The target was 16S rRNA (guanine(966)-N(2))-methyltransferase RsmD, from bacteria.

Target sequence: MKKMRLTGGVARGRPIKTPKGKTTRPLLSRIRKSLFDVIGDEIQRSHFLDLYSGSGAVGIEALSRAAERVIFVEKDMVSVHTIKENLAFCNFSSRSKIWQKDVLSFLPYLLEKERFDFVFIAPPYYQGLQDRTLDIIERKNIGKTRIIVQHSPREKVNLNRKEIKLFKQRRYGDTILSFLDGSYAQQAHNSPFPLSS

Starting nanobody (both chains numbered sequentially): QVQLVESGGGLVQAGGSLRLSCAASGSIFSIEGMGWYRQAPGKQRELVAVIIKDLPPLYADSVEGRSTISSDNAKNTVYLQLSSLKPEDTAVYYCNADISLDSSPLVVYNYWGQGTQVTVSS

Predicted starting complex, target first:
Amino acid sequence: MKKMRLTGGVARGRPIKTPKGKTTRPLLSRIRKSLFDVIGDEIQRSHFLDLYSGSGAVGIEALSRAAERVIFVEKDMVSVHTIKENLAFCNFSSRSKIWQKDVLSFLPYLLEKERFDFVFIAPPYYQGLQDRTLDIIERKNIGKTRIIVQHSPREKVNLNRKEIKLFKQRRYGDTILSFLDGSYAQQAHNSPFPLSS
Amino acid sequence: QVQLVESGGGLVQAGGSLRLSCAASGSIFSIEGMGWYRQAPGKQRELVAVIIKDLPPLYADSVEGRSTISSDNAKNTVYLQLSSLKPEDTAVYYCNADISLDSSPLVVYNYWGQGTQVTVSS
């Protein structure tokens, strides 16, 4: 088996370890490259949130492509250890933080503490986790943020939303990446008062 | 390396009060968050109350107005005062903490206590 490798940026070609004893399905290098081709230069100096991080491959790719800061949220200790090792190997630890937490229980609090330019959502398939995660993001009204959701073409994900708008999809066999933007809804509501909610 | 030890559970009559405590021990550099969850028979574990660094305390709707979470940072201990107890509060109560193990905290680790039983009789 060929090792998963970073596809661009300062650490291009460096191998990425996957969590031992896990049957998780990492995002293939070809799909990850395509994701960052779509994001383009906007990744530079950005704050990136990698939810359900697994090996950390997506967040680490962002760091390699000059994201300023990446936060990883992953509840599984073996995966957390793998992310830590991958970050150290690439010398990215100083621009990173890893929270060993369940995403659904932690994300509401994290979004109160920090703002992000990008949020990547890649939970296990067929558990409704994409919708539940998007519900949290939409309720928090996080402003100018681009959201990327990895999901199966066989799983119904509610992408017709009021506060975040789908603007692109890419399909790669059994994987869809859906791109949503929160900036349009906020631009239409110029309120002179702080919102209570 | 890190241990969370709950205490203060037991049998209480409806309308009574209870004070739970949870002490964190071991190789701890800092605590980023600490609080309480509970699990009733046949139900999923749910948040009760949590203190997260730099945020106001958070309470579940089911205990809002009758619970107070507080901390003693010198002892790495969190307390939950729960009053006006109802039979529906019967559950195993678990301490949960987010802990940094060193001064350069790349990882914030999450730990669970073993739980303490609270039983509220009518």

All structures were modeled, and the effects on binding are computed estimates that have not been tested by experiment.

## Variant 1

The edits were K to E at position 53 and L to K at 58 (CDR2), and N to D at 110 (CDR3). The K53 backbone had hydrogen-bonded to target K113, and L58 lay against target Y109. N110 contacted target Q100 and K101, with a backbone hydrogen bond to Q100.

The predicted effect was positive, and this variant became the incumbent. Those contacts persisted, and salt bridges joined binder K58, D110 and E32 to target E112, K101 and K97, respectively. Better charge matching probably contributed, although no edit was isolated.

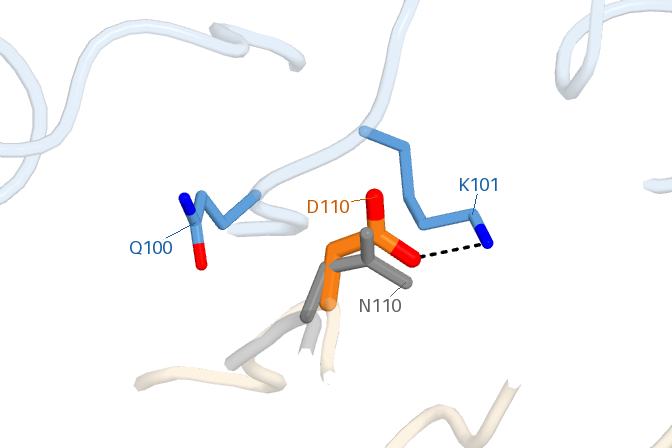
N to D at position 110 near target Q100 and K101, with the old side chain gray, the new one orange and target residues blue. In every panel, a dashed line is a polar contact in that particular model; the text goes by what most predictions agree on, which may be fewer bonds.

## Variant 2

Three CDR3 edits were combined: S to N at position 104, V to L at 107 and V to A at 108. S104 had no stable contact. V107 touched target V80, K84 and I98, while V108 rested on target W99 and formed backbone hydrogen bonds with I98 and Q100.

A large loss was predicted, and the complex could not be modeled reliably. Valine favors extended backbones, so replacing both may have weakened the pairing with the target strand.

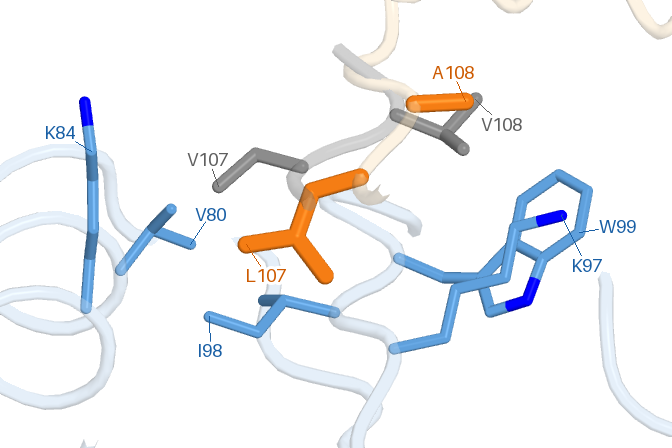
V to L at 107 and V to A at 108, superimposed on the earlier pose, with target V80, K84, K97, I98 and W99.

## Variant 3

This variant carried V to S at position 50 (CDR2), with S to K at 104 and Y to K at 109 (CDR3). V50 had touched target Y109, binder Y109 had touched target M77, and S104 lacked a lasting contact.

The calculation strongly disfavored it and gave no dependable binding mode. Losing hydrophobic surface while adding lysines near a lysine-rich site was a plausible cause.

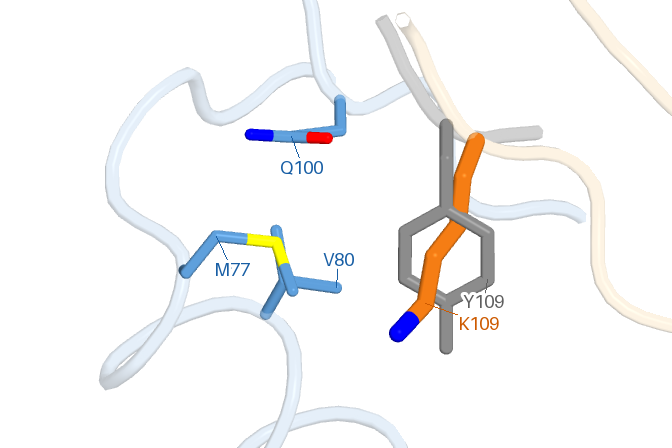
Y to K at 109, superimposed on the earlier pose, with target M77, V80 and Q100.

## Variant 4

The edits were G to D at position 33 (CDR1) and D to G at 54 (CDR2). G33 had no regular target partner, and D54 only grazed target K113.

The predicted effect was strongly negative. D33 merely brushed target W99, G54 made no stable contact, and binder E53 lost its hydrogen bond to target K113. The new aspartate found no charged partner and may have repelled binder D98.

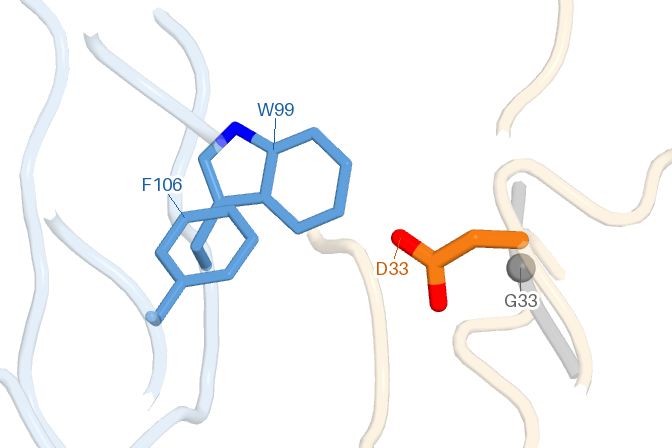
G to D at 33, with target W99 and F106.

## Variant 5

CDR3 received D to G at position 98 and P to G at 105. D98 had lain against target W99 and formed a salt bridge with K101, whereas P105 made no persistent contact.

The result was a large predicted loss, with the binder's placement uncertain. Removing an acidic partner of target K101 without a replacement may have been costly, and two glycines could have loosened the loop.

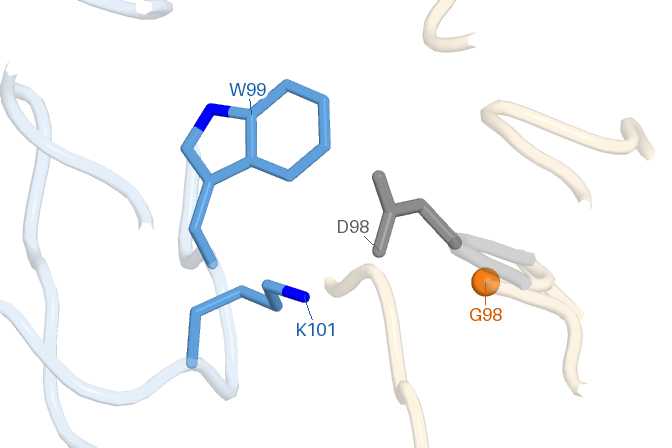
D to G at 98, with target W99 and K101.

## Variant 6

K to Y at position 58 was paired with N to Q at 96 (CDR3). K58 had contacted target Y109 and formed a salt bridge with E112, and N96 had hydrogen-bonded to target K101.

This pair was heavily disfavored by the calculation. Y58 made no lasting contact, Q96 only skimmed target K101, and the hydrogen bond from binder E53 disappeared. Tyrosine could not replace the charge pair, which probably contributed.

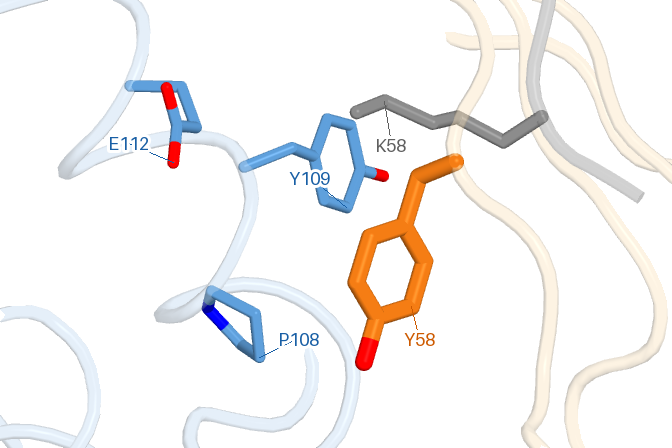
K to Y at 58, with target P108, Y109 and E112.

## Variant 7

The edits were G to D at position 33 and D to G at 98. G33 had no stable contact, while D98 touched target W99 and paired with K101.

Predicted binding was essentially unchanged, and variant 1 remained the incumbent. D33 took over the salt bridge to target K101, G98 hardly reached that lysine, and binder D110 no longer packed against it. One aspartate apparently substituted for the other.

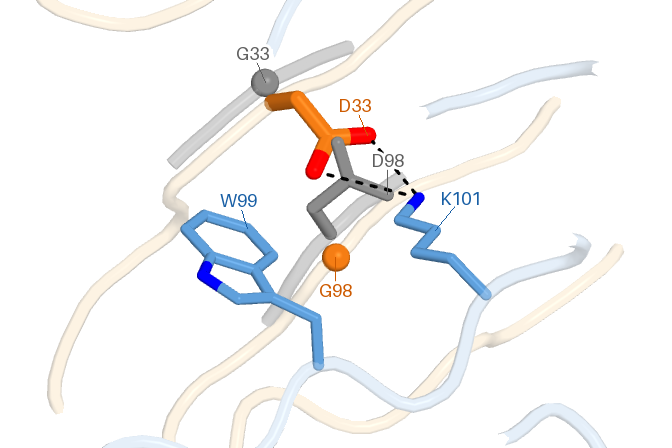
G to D at 33 and D to G at 98, with target W99 and K101.

## Variant 8

This variant combined S to L at position 103 (CDR3) with D to S at 110. S103 lacked a regular partner. D110 had a backbone hydrogen bond to target Q100 and a salt bridge to K101.

The calculation gave a large loss. L103 gained no stable contact, S110 only grazed target Q100 and K101, and binder E53 lost its hydrogen bond. Removal of the charge at 110 was the likelier cause.

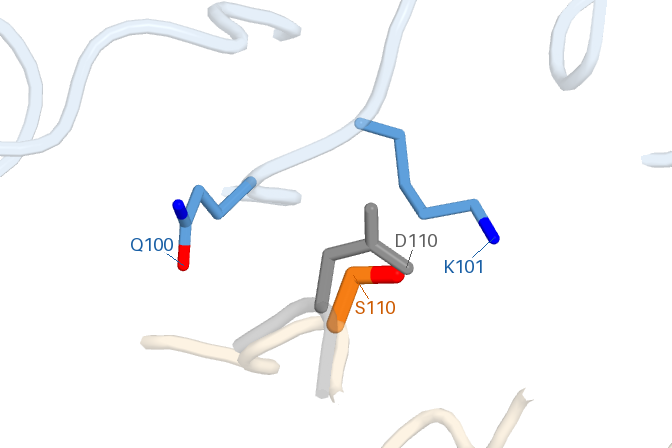
D to S at 110, with target Q100 and K101.

## Variant 9

The edits were F to Y at position 29 (CDR1), D to G at 54 and P to G at 105. Only D54 had a contact, a marginal one with target K113.

A gain was predicted, making this the new incumbent. Y29 and G54 made no stable contacts, and G105 brushed target K97. Binder L55 gained contact with target Y109, while binder L106 left target K84 and L87. These changes did not clearly explain the gain, but both glycines, previously seen in disfavored variants, were tolerated here.

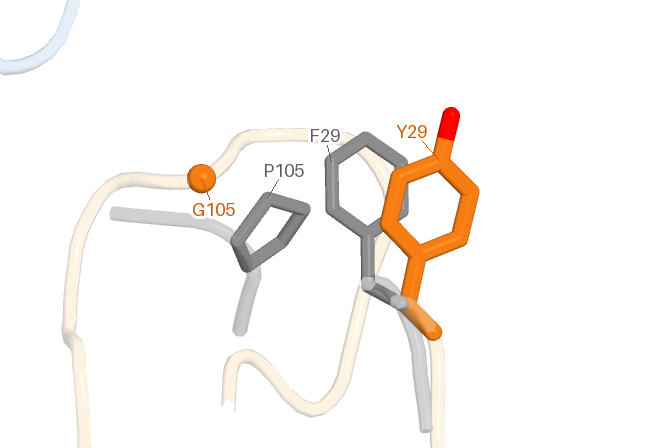
F to Y at 29 and P to G at 105, with no target residue near enough to be shown.

## Variant 10

The edits were E to K at position 53, K to L at 58 and Y to L at 109. E53 had hydrogen-bonded to target K113 through its backbone, K58 had engaged target Y109 and E112, and binder Y109 had touched target M77.

The predicted effect was negative. K53 kept the hydrogen bond, L58 still touched target Y109, and L109 reached target M77 and Q100. However, the salt bridges to target E112 and K97 vanished, suggesting that hydrophobic contact did not compensate for poorer charge matching.

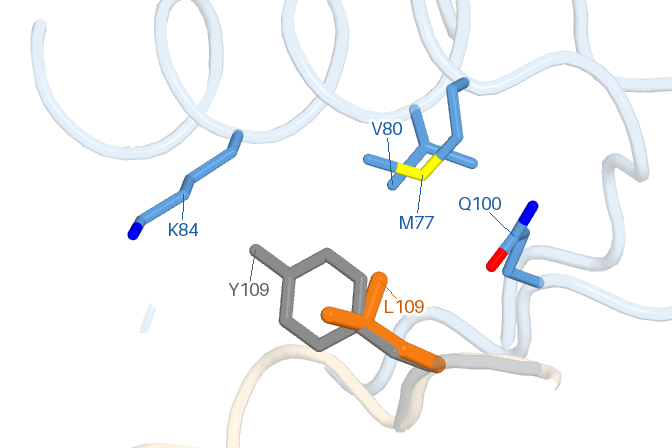
Y to L at 109, with target M77, V80, K84 and Q100.

## Variant 11

E to S at position 53 and L to S at 55 (CDR2) accompanied Y to Q at 109. E53 had bonded to target K113, L55 had lain against target Y109, E112 and K113, and binder Y109 had touched target M77.

The calculation strongly disfavored the combination. Neither serine held a contact, Q109 only skimmed target M77 and Q100, and binder D110 lost its hold on Q100. The polar replacements probably weakened packing on both sides of the interface.

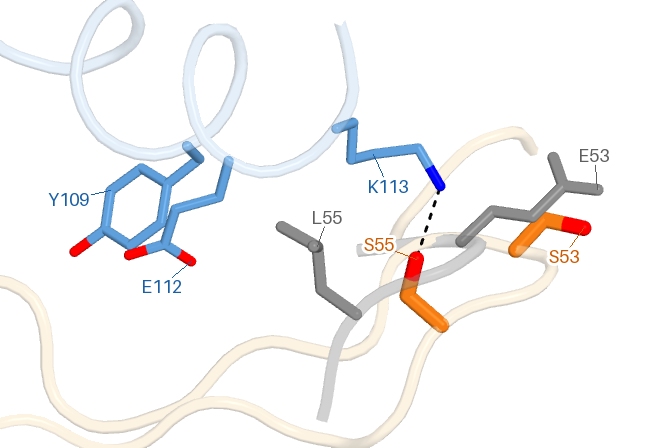
E to S at 53 and L to S at 55, with target Y109, E112 and K113.

## Variant 12

G to D at position 33 and D to G at 98 were applied to variant 9. As before, G33 had no stable contact, and D98 engaged target W99 and K101.

The calculation favored this variant, which became the incumbent. D33 formed the salt bridge to target K101, which G98 scarcely contacted. Binder L55 lost its packing against target Y109, as did binder D110 against K101. The same pair had been neutral in variant 7, so its benefit apparently depended on the edits from variant 9, for reasons the contacts did not reveal.

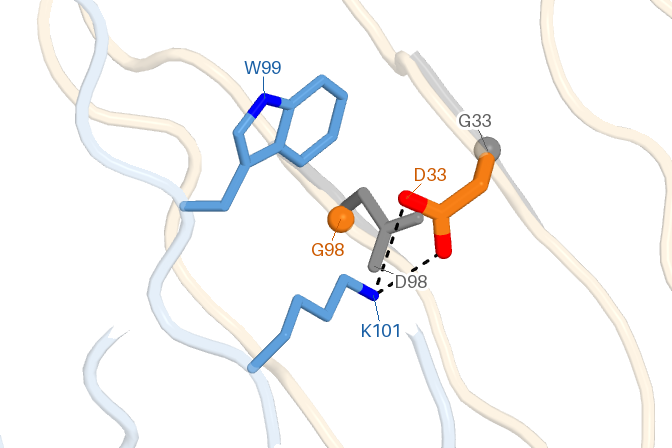
G to D at 33 and D to G at 98 in the later background, with target W99 and K101.

## Variant 13

The edits were I to L at position 52 (CDR2), L to G at 106 and V to R at 107 (CDR3). I52 had touched target Y109. L106 contacted target S93, S96 and I98, pairing backbones with I98, and V107 touched target V80, K84 and I98.

A large predicted loss followed, with no reliable model of the complex. Glycine removed a packing side chain, and arginine would probably have suited neither the hydrophobic patch nor target K84.

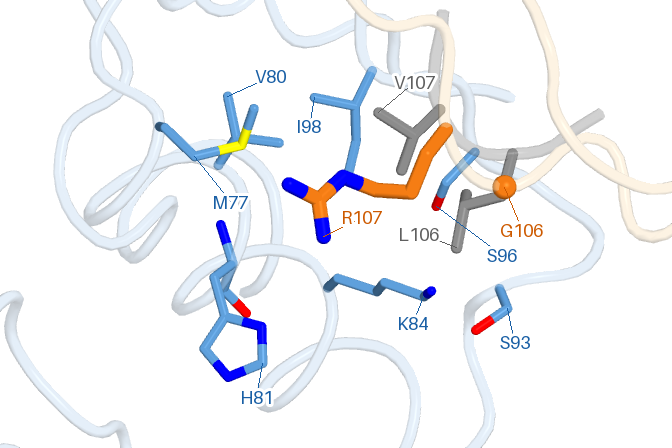
L to G at 106 and V to R at 107, superimposed on the earlier pose, with target M77, V80, H81, K84, S93, S96 and I98.

## Variant 14

This variant carried L to F at position 55, K to R at 58 and G to Y at 105. L55 had touched target E112 and K113, K58 had engaged target Y109 and E112, and G105 had grazed target K97.

The predicted effect was strongly negative. F55 touched only target K113, Y105 added no substantial contact, and binder E53 lost its hydrogen bond. R58 kept the salt bridge but approached target K140, so repulsion may have compounded a poorer fit.

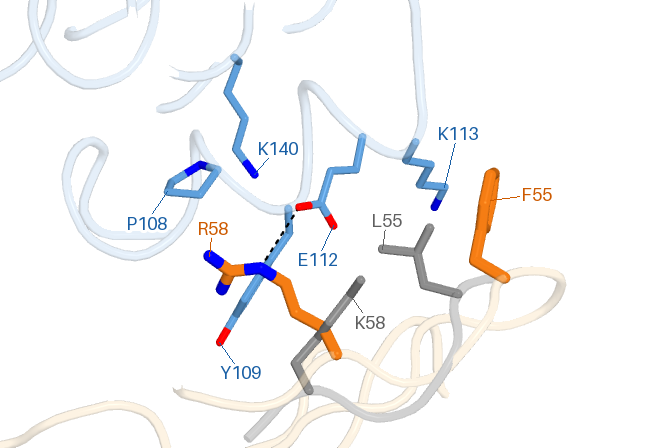
L to F at 55 and K to R at 58, with target P108, Y109, E112, K113 and K140.

## Variant 15

The edits were K to L at position 58 and G to D at 98. K58 had contacted target Y109 and E112, while G98 had only brushed target K101.

The calculation predicted a large loss. L58 kept target Y109 but lost the salt bridge, and binder E53 lost its hydrogen bond. D98 regained target W99 and K101, while binder D33 switched from K101 to target Y109. As in variant 4, aspartates at both 33 and 98 may have interfered with each other.

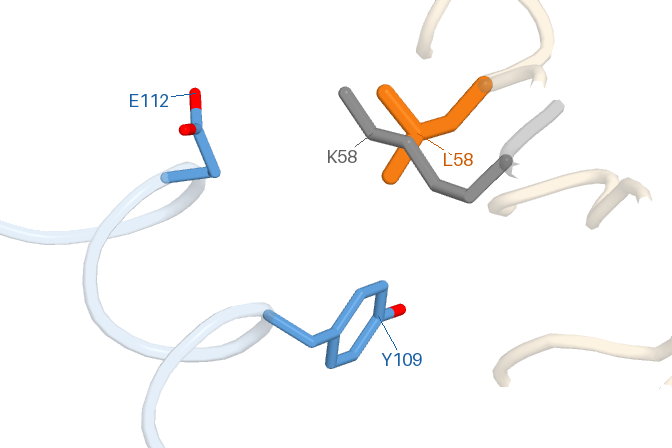
K to L at 58, with target Y109 and E112.

## Variant 16

CDR3 received N to F at position 96, L to I at 106 and D to E at 110. N96 had grazed target K101, L106 had paired with target I98, and D110 had bonded to target Q100 and K101.

These edits were strongly disfavored by the calculation, and the binder shifted position. F96 met target R154, while I106 and E110 had no stable contacts. The strand pairing may have been sensitive even to conservative changes, although the bulky F96 could also have displaced it.

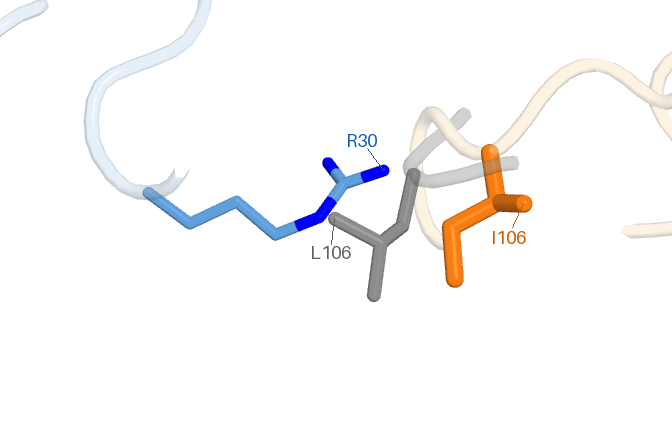
L to I at 106, with the old binder superimposed on the new pose and target R30 shown.

## Variant 17

The edits were D to A at position 33, L to D at 55 and V to P at 107. D33 had paired with target K101, L55 had touched target E112 and K113, and V107 had touched target V80, K84 and I98.

The predicted loss was large, and no trustworthy placement emerged. Each edit was a plausible cause: alanine removed a salt bridge, aspartate could repel target E112, and proline could distort the paired strand.

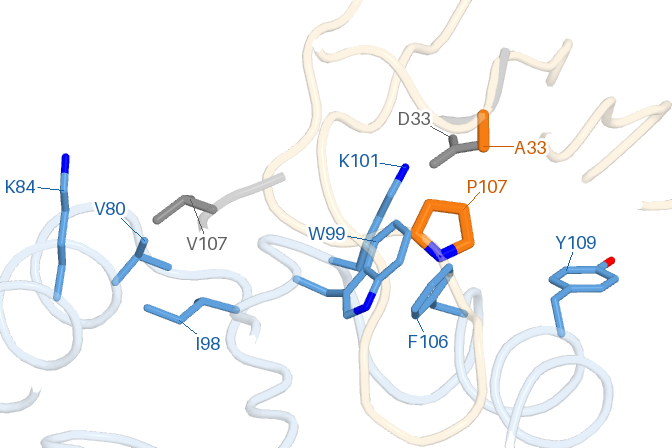
D to A at 33 and V to P at 107, superimposed on the earlier pose, with target V80, K84, I98, W99, K101, F106 and Y109.

## Variant 18

E to V at position 32 (CDR1) was combined with G to Y at 98. E32 had rested on target W99, and G98 had grazed target K101.

The predicted effect was markedly negative. V32 kept its contact, and Y98 touched target W99 and F106 and hydrogen-bonded to K101. However, binder D33 lost its salt bridge and binder E53 its hydrogen bond, suggesting that the ring crowded out more useful interactions.

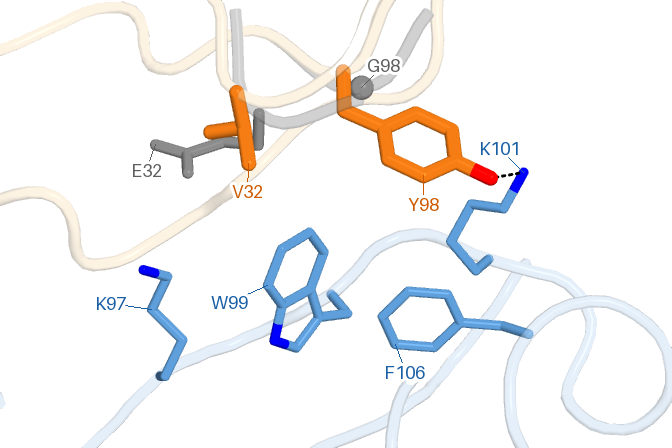
E to V at 32 and G to Y at 98, with target K97, W99, K101 and F106.

## Final design

Variant 12, which combined its own edits with those of variants 1 and 9, was the best design. Its interface was modeled with confidence, and its predicted binding was far better than that of the starting nanobody.

Final sequence: QVQLVESGGGLVQAGGSLRLSCAASGSIYSIEDMGWYRQAPGKQRELVAVIIEGLPPKYADSVEGRSTISSDNAKNTVYLQLSSLKPEDTAVYYCNAGISLDSSGLVVYDYWGQGTQVTVSS

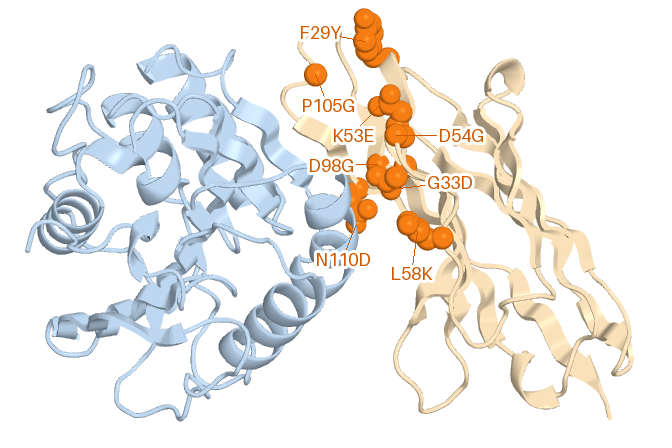
The final complex, with the target pale blue, the binder pale orange and side chains that differ from the start as orange spheres.

The predictions favored an extended CDR3 paired through its backbone with target I98 and Q100. Binder L106, V107 and V108 supplied aliphatic side chains against target I98, V80 and W99, and binder Y109 covered target M77. Binder L47 (framework), I52 and K58 met target Y109, while L55 and the E53 backbone held target K113.

Charge matching was also favored, with lysine at binder position 58 for target E112 and aspartates at 33 and 110 for target K101. Aspartate at 33 fared best with glycine at 98, in a design that also had Y29, G54 and G105.

Because edits were always combined, individual effects remained inferences. The predictions argued against glycine, proline or charged residues at binder positions 106 and 107, polar replacements at 55 and 109, and replacing K58 or D110. They also disfavored a bulky residue at 98, and aspartate at both 33 and 98 or at neither.